Q: What surface of the target does this nanobody cover?

A: The target is a cytochrome b5-like protein from Protostomia. The nanobody lies across its extended N-terminal segment, a helix near its C-terminus and the neighbouring strands.

Q: Here is the target sequence: MPLNEVKVPMKEYSREEVKKHCNQQDCWIIIDRQVYDVTQYLAEHPGGVDVILEYGGRDATAAFLQKGHSADAEEILSSYLIGSLRT

And the starting nanobody: QVQLVESGGGLVQAGGSLRLSCAASGRTLSNYHMGWFRQAPGKEREFVAAILAIGNTTYYADSVKGRFTISRDNAKNTVYLQMNSLKPEDTAVYYCAAIRFRPSYGGSGYADYWGQGTQVTVSS

Modelled complex:
């Protein structure tokens, strides 16, 4: 177990709540049970908006895994975390 | 190379207040989630408070909710913990951490940097 792993109690969201955030001006996605608000990312990267917006309000875990992760992609994604899915 | 340096700890009477600071050097931490953790002698390190990089959303342990406030000042590259209504059970070494969440770690938080800690002692 890594010495640097920490537990942070975060706000939990239902899939129903996440689903409401499905447009370019208010876009959340789910990856590996974590909820990300990527609205600012879409505003700053208009060339890639359609691909990400397709998963707005939805679970993008399979798509994320299928593409393979780079360390850069994971670092960018970390900045947009807002919480986790409710068990 | 990044260093986190906590300050503001000390001895205070129960009911008193302290403000802890965590100054970062070496690089800007605006894209990190920042957290405070504490460890009393003979106990496991425990979560106190966190402030997310996006939206500045804050989270608190139940034991400190309503008494402690975490905040950040990105211009000063500094995170604060305002501790009010202190109790003897708040006595601990308080550590600041810069945290990332990575899908490859199963969504767990991972502290890339830790401070060396600052002692807070609350007397009755």
């Amino acid at each position: 177990m890594p010495l640097n792993e920490v537990k942070v109690p975060m706000k939990e969201y239902s899939r129903e709540e996440v689903k409401k955030h499905c447009n370019q001006q208010d876009c959340w996605i789910i990856i590996d049970r974590q909820v990300y608000d990527v609205t600012q990312y879409l505003a700053e990267h208009p060339g890639g908006v359609d691909v990400i917006l397709e998963y707005g309000g939805r679970d993008a875990t399979a798509a994320f895994l299928q593409k393979g992760h780079s360390a850069d992609a994971e670092e960018i994604l970390s900045s947009y975390l807002i919480g986790s899915l409710r068990t | 190379q990044v260093q986190l340096v906590e300050s503001g700890g000390g001895l205070v009477q129960a009911g008193g207040s302290l403000r802890l600071s965590c100054a970062a050097s070496g690089r800007t931490l605006s894209n990190y989630h920042m957290g405070w953790f504490r460890q009393a002698p003979g106990k496991e390190r425990e979560f106190v408070a966190a402030i997310l990089a996006i939206g500045n959303t804050t989270y608190y342990a139940d034991s400190v909710k309503g008494r402690f406030t975490i905040s950040r000042d990105n211009a000063k590259n500094t995170v604060y913990l305002q501790m009010n209504s202190l109790k003897p059970e708040d006595t601990a070494v308080y550590y600041c951490a810069a945290i990332r969440f990575r899908p490859s770690y199963g969504g767990s938080g991972y502290a890339d940097y830790w401070g060396q800690g600052t002692q807070v002692t609350v007397s009755s």

How should I read the comparisons?

A: All structures and binding changes are computed predictions, not laboratory measurements. Each variant is compared with the template, the best design so far. Numbering is sequential along each chain rather than by an antibody scheme, and substitutions are always in the binder.

Q: The first variant changes Leu52 to Asn and Tyr59 to Leu in CDR2, and Pro103 to Asn and Gly107 to Ser in CDR3. Leu52 and Tyr59 meet target Met10 and Ile82, Pro103 lies against target Ile31 and Phe64, and Gly107 is peripheral. What happens?

A: Predicted affinity is about the same, so the template stays. The binder shifts, forming hydrogen bonds to target Leu81 and Gln34 that may offset those lost with Tyr59.

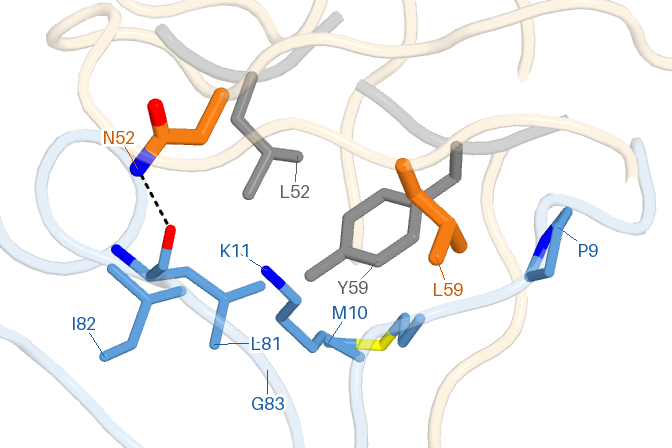
Tyr59 to Leu and Leu52 to Asn, with old side chains gray, new ones orange and target residues, including Met10, Leu81 and Ile82, blue. Each close-up shows one of several predicted models, with close polar atoms joined by dashes; the text counts only contacts that most of the models share.

Q: What about Leu52 to Pro, Ala53 to Phe, Ser104 to Gly and Gly109 to Ala? Leu52 rests on target Met10, Ala53 grazes target Ser79, and Ser104 and Gly109 hydrogen-bond to target Glu74 and Val6, respectively.

A: The set is predicted to be harmless, but is not kept. Ala109 preserves the bond to target Val6, as a backbone interaction allows, and new bonds from CDR1 may compensate for losses elsewhere.

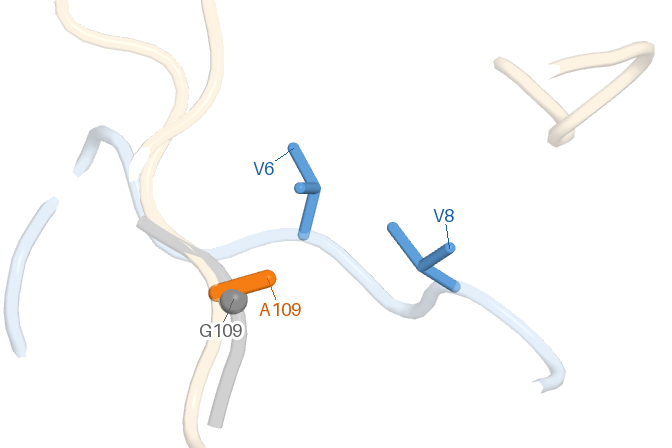
Gly109 to Ala beside target Val6 and Val8.

Q: And Leu52 to Ile, Tyr59 to Met, Ser108 to Tyr and Tyr110 to His? The first pair touch target Met10, Ser108 bonds to target Glu5, and Tyr110 leans on target Asn4.

A: Modelled binding hardly moves, and the template stands. Met59 lacks tyrosine's hydrogen bonds, while Tyr108 spreads over target Met1, Glu5 and Lys7, perhaps an even trade.

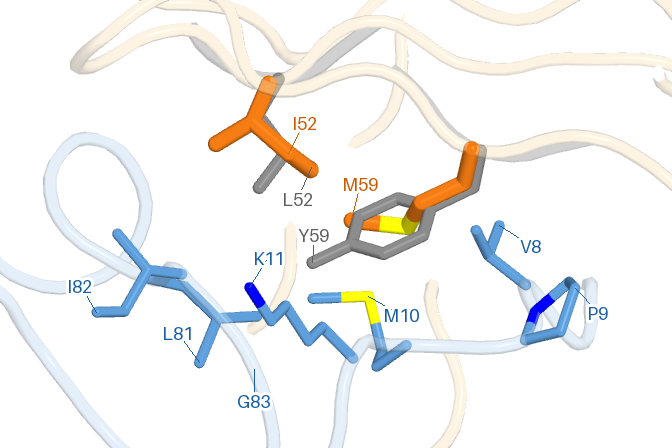
Tyr59 to Met and Leu52 to Ile near target Met10, Lys11 and Ile82.

Q: Next come Phe101 to Leu, Ser104 to Ala, Gly106 to Ile and Ala111 to Gly. On the target, Phe101 covers Val8, Met10 and Leu81, Ser104 bonds to Glu74, Gly106 skims Asp32, and Ala111 bonds to Asn4.

A: This variant is predicted to bind more weakly and is dropped. It has no reliable modelled placement. Shrinking Phe101 could loosen hydrophobic packing, but no single substitution can be blamed.

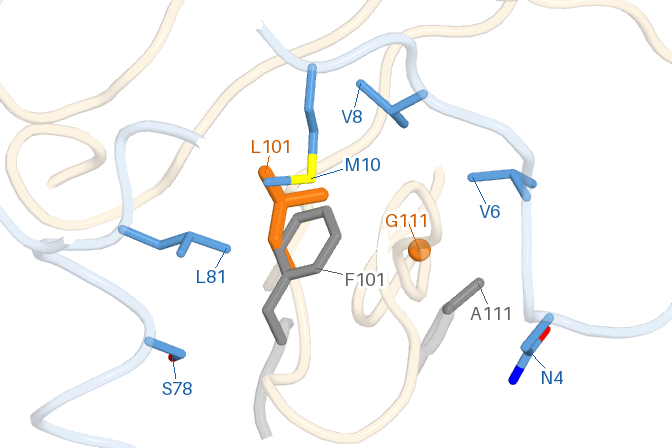
Phe101 to Leu and Ala111 to Gly with target Asn4, Val8, Met10 and Leu81.

Q: How do Asn31 to Thr and Pro103 to Ile fare? The backbone of Asn31, in CDR1, bonds to target Ser79, and Pro103 sits against target Ile31, Phe64, Glu74 and Leu77.

A: Predicted affinity rises, and both enter the template. Ile103 still meets target Ile31 and Phe64 and adds a backbone hydrogen bond to target Glu74, while Thr31 makes little contact. Proline has no amide hydrogen to donate, which suggests a reason, though neither substitution is tested alone.

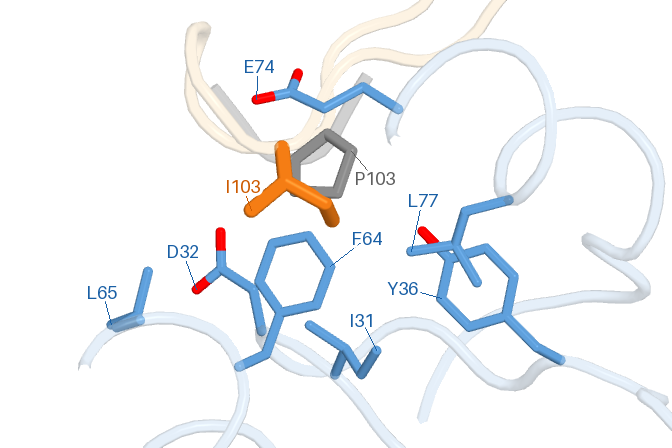
Pro103 to Ile among target Ile31, Asp32, Phe64 and Glu74.

Q: Arg100 in CDR3 forms a salt bridge with target Glu75. What does Arg100 to Val do?

A: It is predicted to bind more tightly and is carried forward. Valine touches Glu75 without pairing charges, while binder His33 gains contact with target Leu81 and binder Arg102 bonds to target Ala71. A compact residue may let its neighbours settle better.

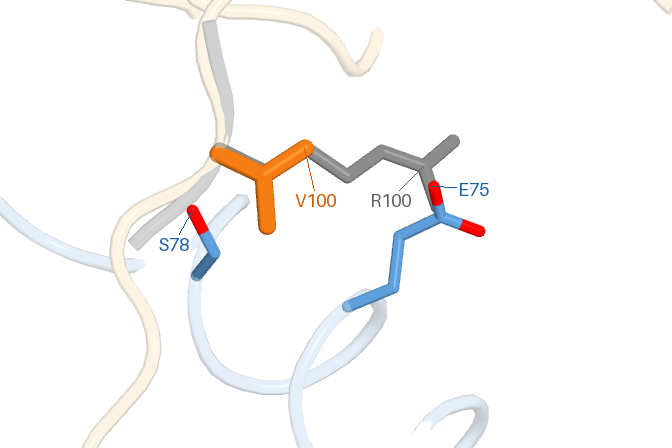
Arg100 to Val beside target Glu75 and Ser78.

Q: Consider Tyr32 to Arg, His33 to Asn, Tyr59 to Met and Asp112 to His. Tyr32 touches target Glu75, His33 and Tyr59 bond to the target backbone at Ser78 and Lys11, and Asp112 has no lasting partner.

A: There is no clear predicted change, so none is adopted. Asn33 retains the Ser78 bond and adds one to its side chain, possibly balancing the bond lost with Tyr59.

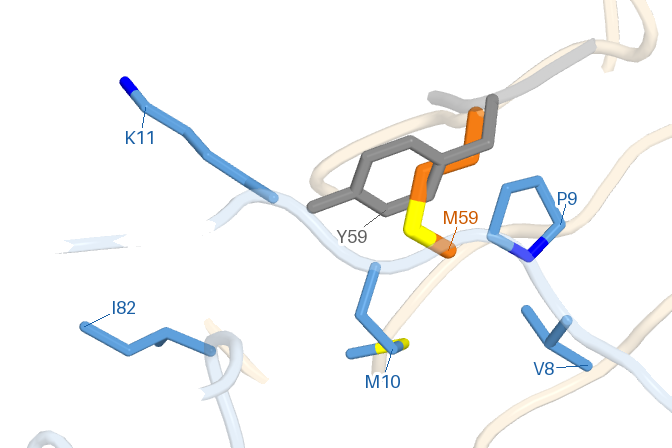
Tyr59 to Met near target Val8, Met10 and Lys11.

Q: What of Val100 to Phe, where valine rests against target Glu75?

A: That is a predicted loss, and valine stays. The ring still touches Glu75, but binder Arg102 loses its bond to target Ala71, suggesting that bulk here displaces the loop.

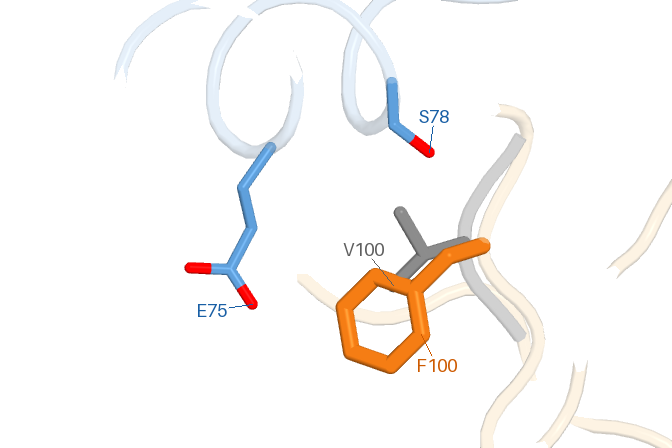
Val100 to Phe beside target Glu75 and Ser78.

Q: And Val100 to Thr, at that same contact?

A: It is predicted to be harmless, without replacing the template. Threonine only brushes target Glu75 and Ser78. It is close to valine in size, so compactness seems more important here than hydrophobicity.

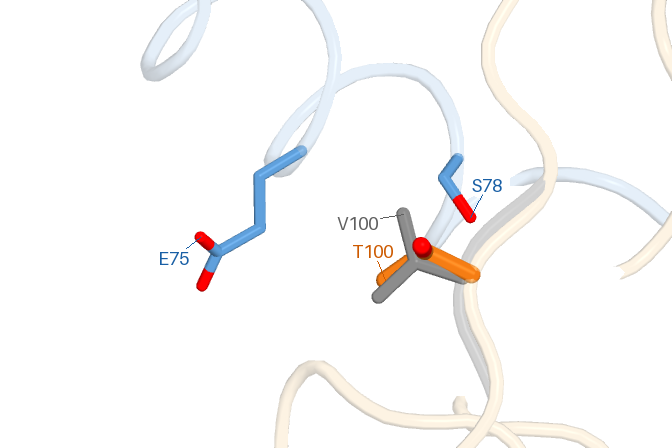
Val100 to Thr with target Glu75 and Ser78.

Q: Ile99, at the base of CDR3, contacts target Val6. What follows from Ile99 to Asn?

A: Predicted affinity falls sharply, so isoleucine remains. The variant's position is too uncertain for contacts to be read, but a polar amide probably suits this hydrophobic spot poorly, or fails to support the loop.

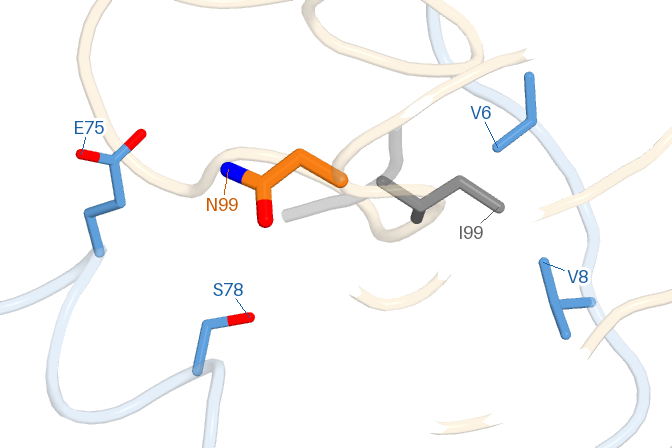
Ile99 to Asn, overlaid on the template's pose, near target Val6 and Val8.

Q: Ser104 hydrogen-bonds to target Glu74 through both side chain and backbone. How about Ser104 to Arg?

A: The modelled interaction gets weaker, and serine is retained. Arginine makes a salt bridge with Glu74, but serine's bonds disappear, as do those from binder Arg102 and Ile103. The charge pair apparently cannot repay that disruption.

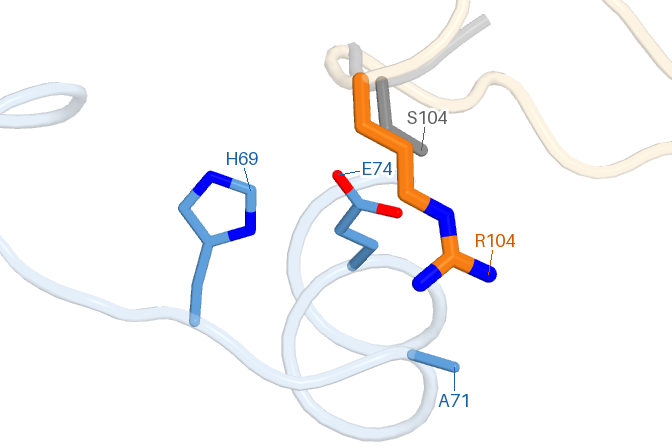
Ser104 to Arg near target Ala71 and Glu74.

Q: What does Leu52 to Ser do alone, given leucine's contact with target Met10 and Ile82?

A: It is predicted to be helpful and joins the template. Serine itself scarcely reaches the target, but binder His33 switches its bond from target Ser78 to Leu81, and binder Thr57 meets target Lys11. Removing bulk may permit a better fit, though these exchanges do not clearly explain the gain.

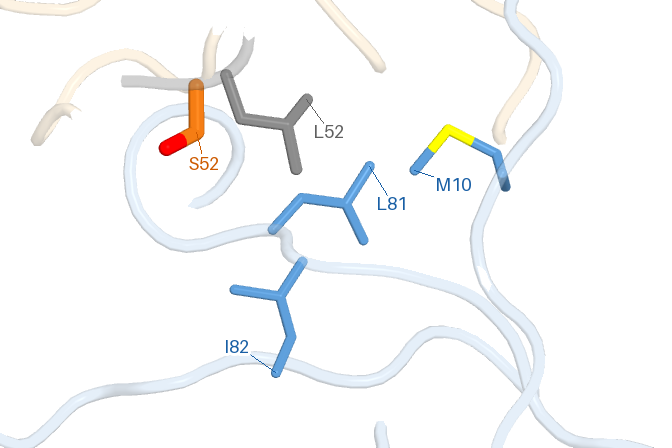
Leu52 to Ser with target Met10, Leu81 and Ile82.

Q: Now take Ser52 to Asn, Gly55 to Asn, Thr57 to Ile and Gly109 to Tyr. Ser52 grazes target Leu81, Gly55 has no stable contact, Thr57 touches target Lys11, and Gly109 pairs backbones with target Val6.

A: Together they give a predicted gain and become the template. Tyr109 keeps the backbone bond and lays its ring across target Val6, Val8, Met10 and Leu81. Asn52 bonds to the backbone of target Leu81, and Asn55 meets target Ile82. Covering the hydrophobic patch plausibly helps, but the credit may be shared.

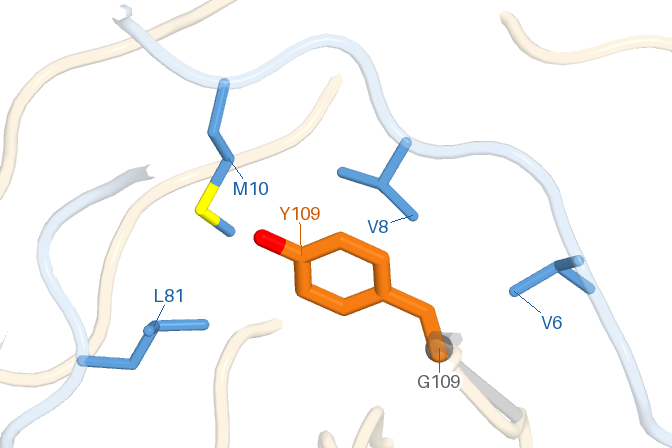
Gly109 to Tyr among target Val6, Val8, Met10 and Leu81.

Q: In this template, Tyr32 hydrogen-bonds to target Glu75. What about Tyr32 to Phe?

A: Predicted affinity holds steady, and tyrosine stays. Phenylalanine still lies against Glu75, so the hydroxyl appears dispensable.

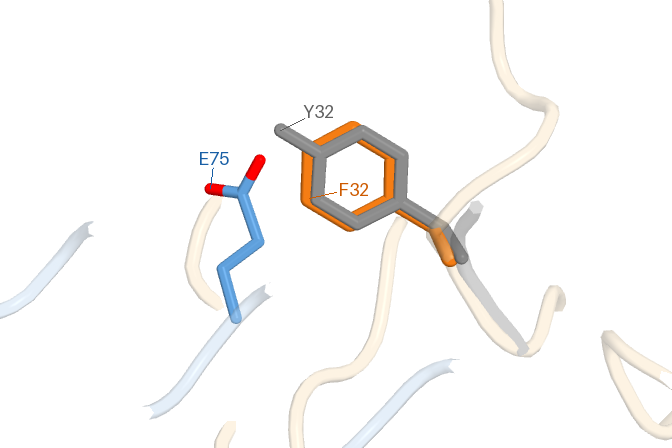
Tyr32 to Phe beside target Glu75.

Q: And Tyr109 to Glu, where the ring spans target Val6, Val8, Met10 and Leu81?

A: It is predicted to bind far more weakly and is discarded. The backbone bond survives, but the side chain reaches only Met10. Losing that coverage and putting a charge on a nonpolar surface probably both contribute.

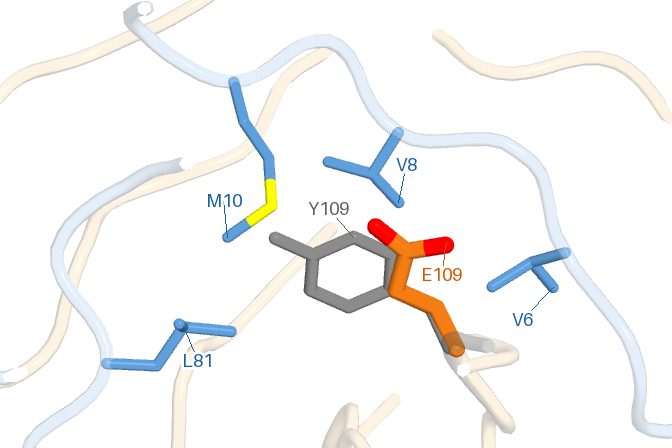
Tyr109 to Glu among target Val6, Val8, Met10 and Leu81.

Q: What happens with Leu29 to Ile and Asp112 to Ala? Leu29 has no regular target contact, and Asp112 sits near the similarly charged target Glu75.

A: The pair is predicted to be neutral and is not kept. Ile29 stays off the interface, and Ala112 skims the target's N-terminus. Any relief of repulsion may be cancelled as binder Arg102 loses its salt bridge to Glu75.

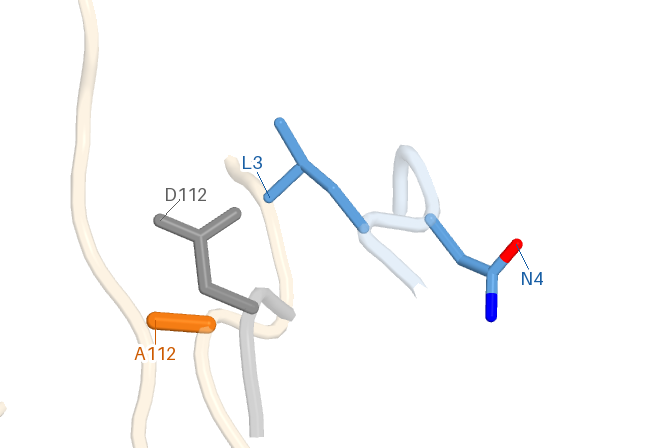
Asp112 to Ala near target Leu3 and Asn4.

Q: Which design comes out best overall?

A: The one combining Asn31 to Thr, Leu52 to Asn, Gly55 to Asn, Thr57 to Ile, Arg100 to Val, Pro103 to Ile and Gly109 to Tyr. It has a confidently modelled interface and is predicted to bind far more tightly than the start.

Its sequence is: QVQLVESGGGLVQAGGSLRLSCAASGRTLSTYHMGWFRQAPGKEREFVAAINAINNITYYADSVKGRFTISRDNAKNTVYLQMNSLKPEDTAVYYCAAIVFRISYGGSYYADYWGQGTQVTVSS

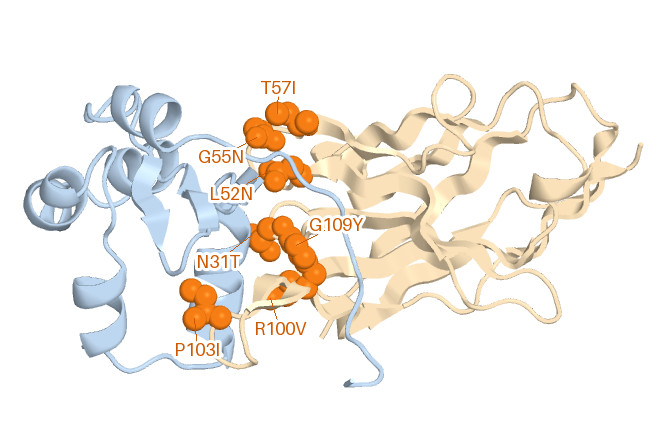
The whole final complex, with the target pale blue, the binder pale orange and side chains that differ from the start as orange spheres.

Q: So what does this target want from a binder?

A: The predictions favor hydrophobic cover for target Val6, Val8, Met10 and Leu81, supplied by binder Ile99, Phe101 and Tyr109, with backbone bonds from binder positions 109 and 111 holding the N-terminal segment. Near target Glu74 and Glu75, they favor compact valine or threonine at binder position 100 and hydrogen-bonding serine at 104. A small polar residue suits position 52, and isoleucine appears to suit 103, though that evidence comes from paired substitutions.

They argue against asparagine at 99, a negative charge at 109 and bulk at 100. They also discourage adding arginine simply because the target helix is acidic: at both 100 and 104, a smaller residue is predicted to bind more tightly than one forming a salt bridge.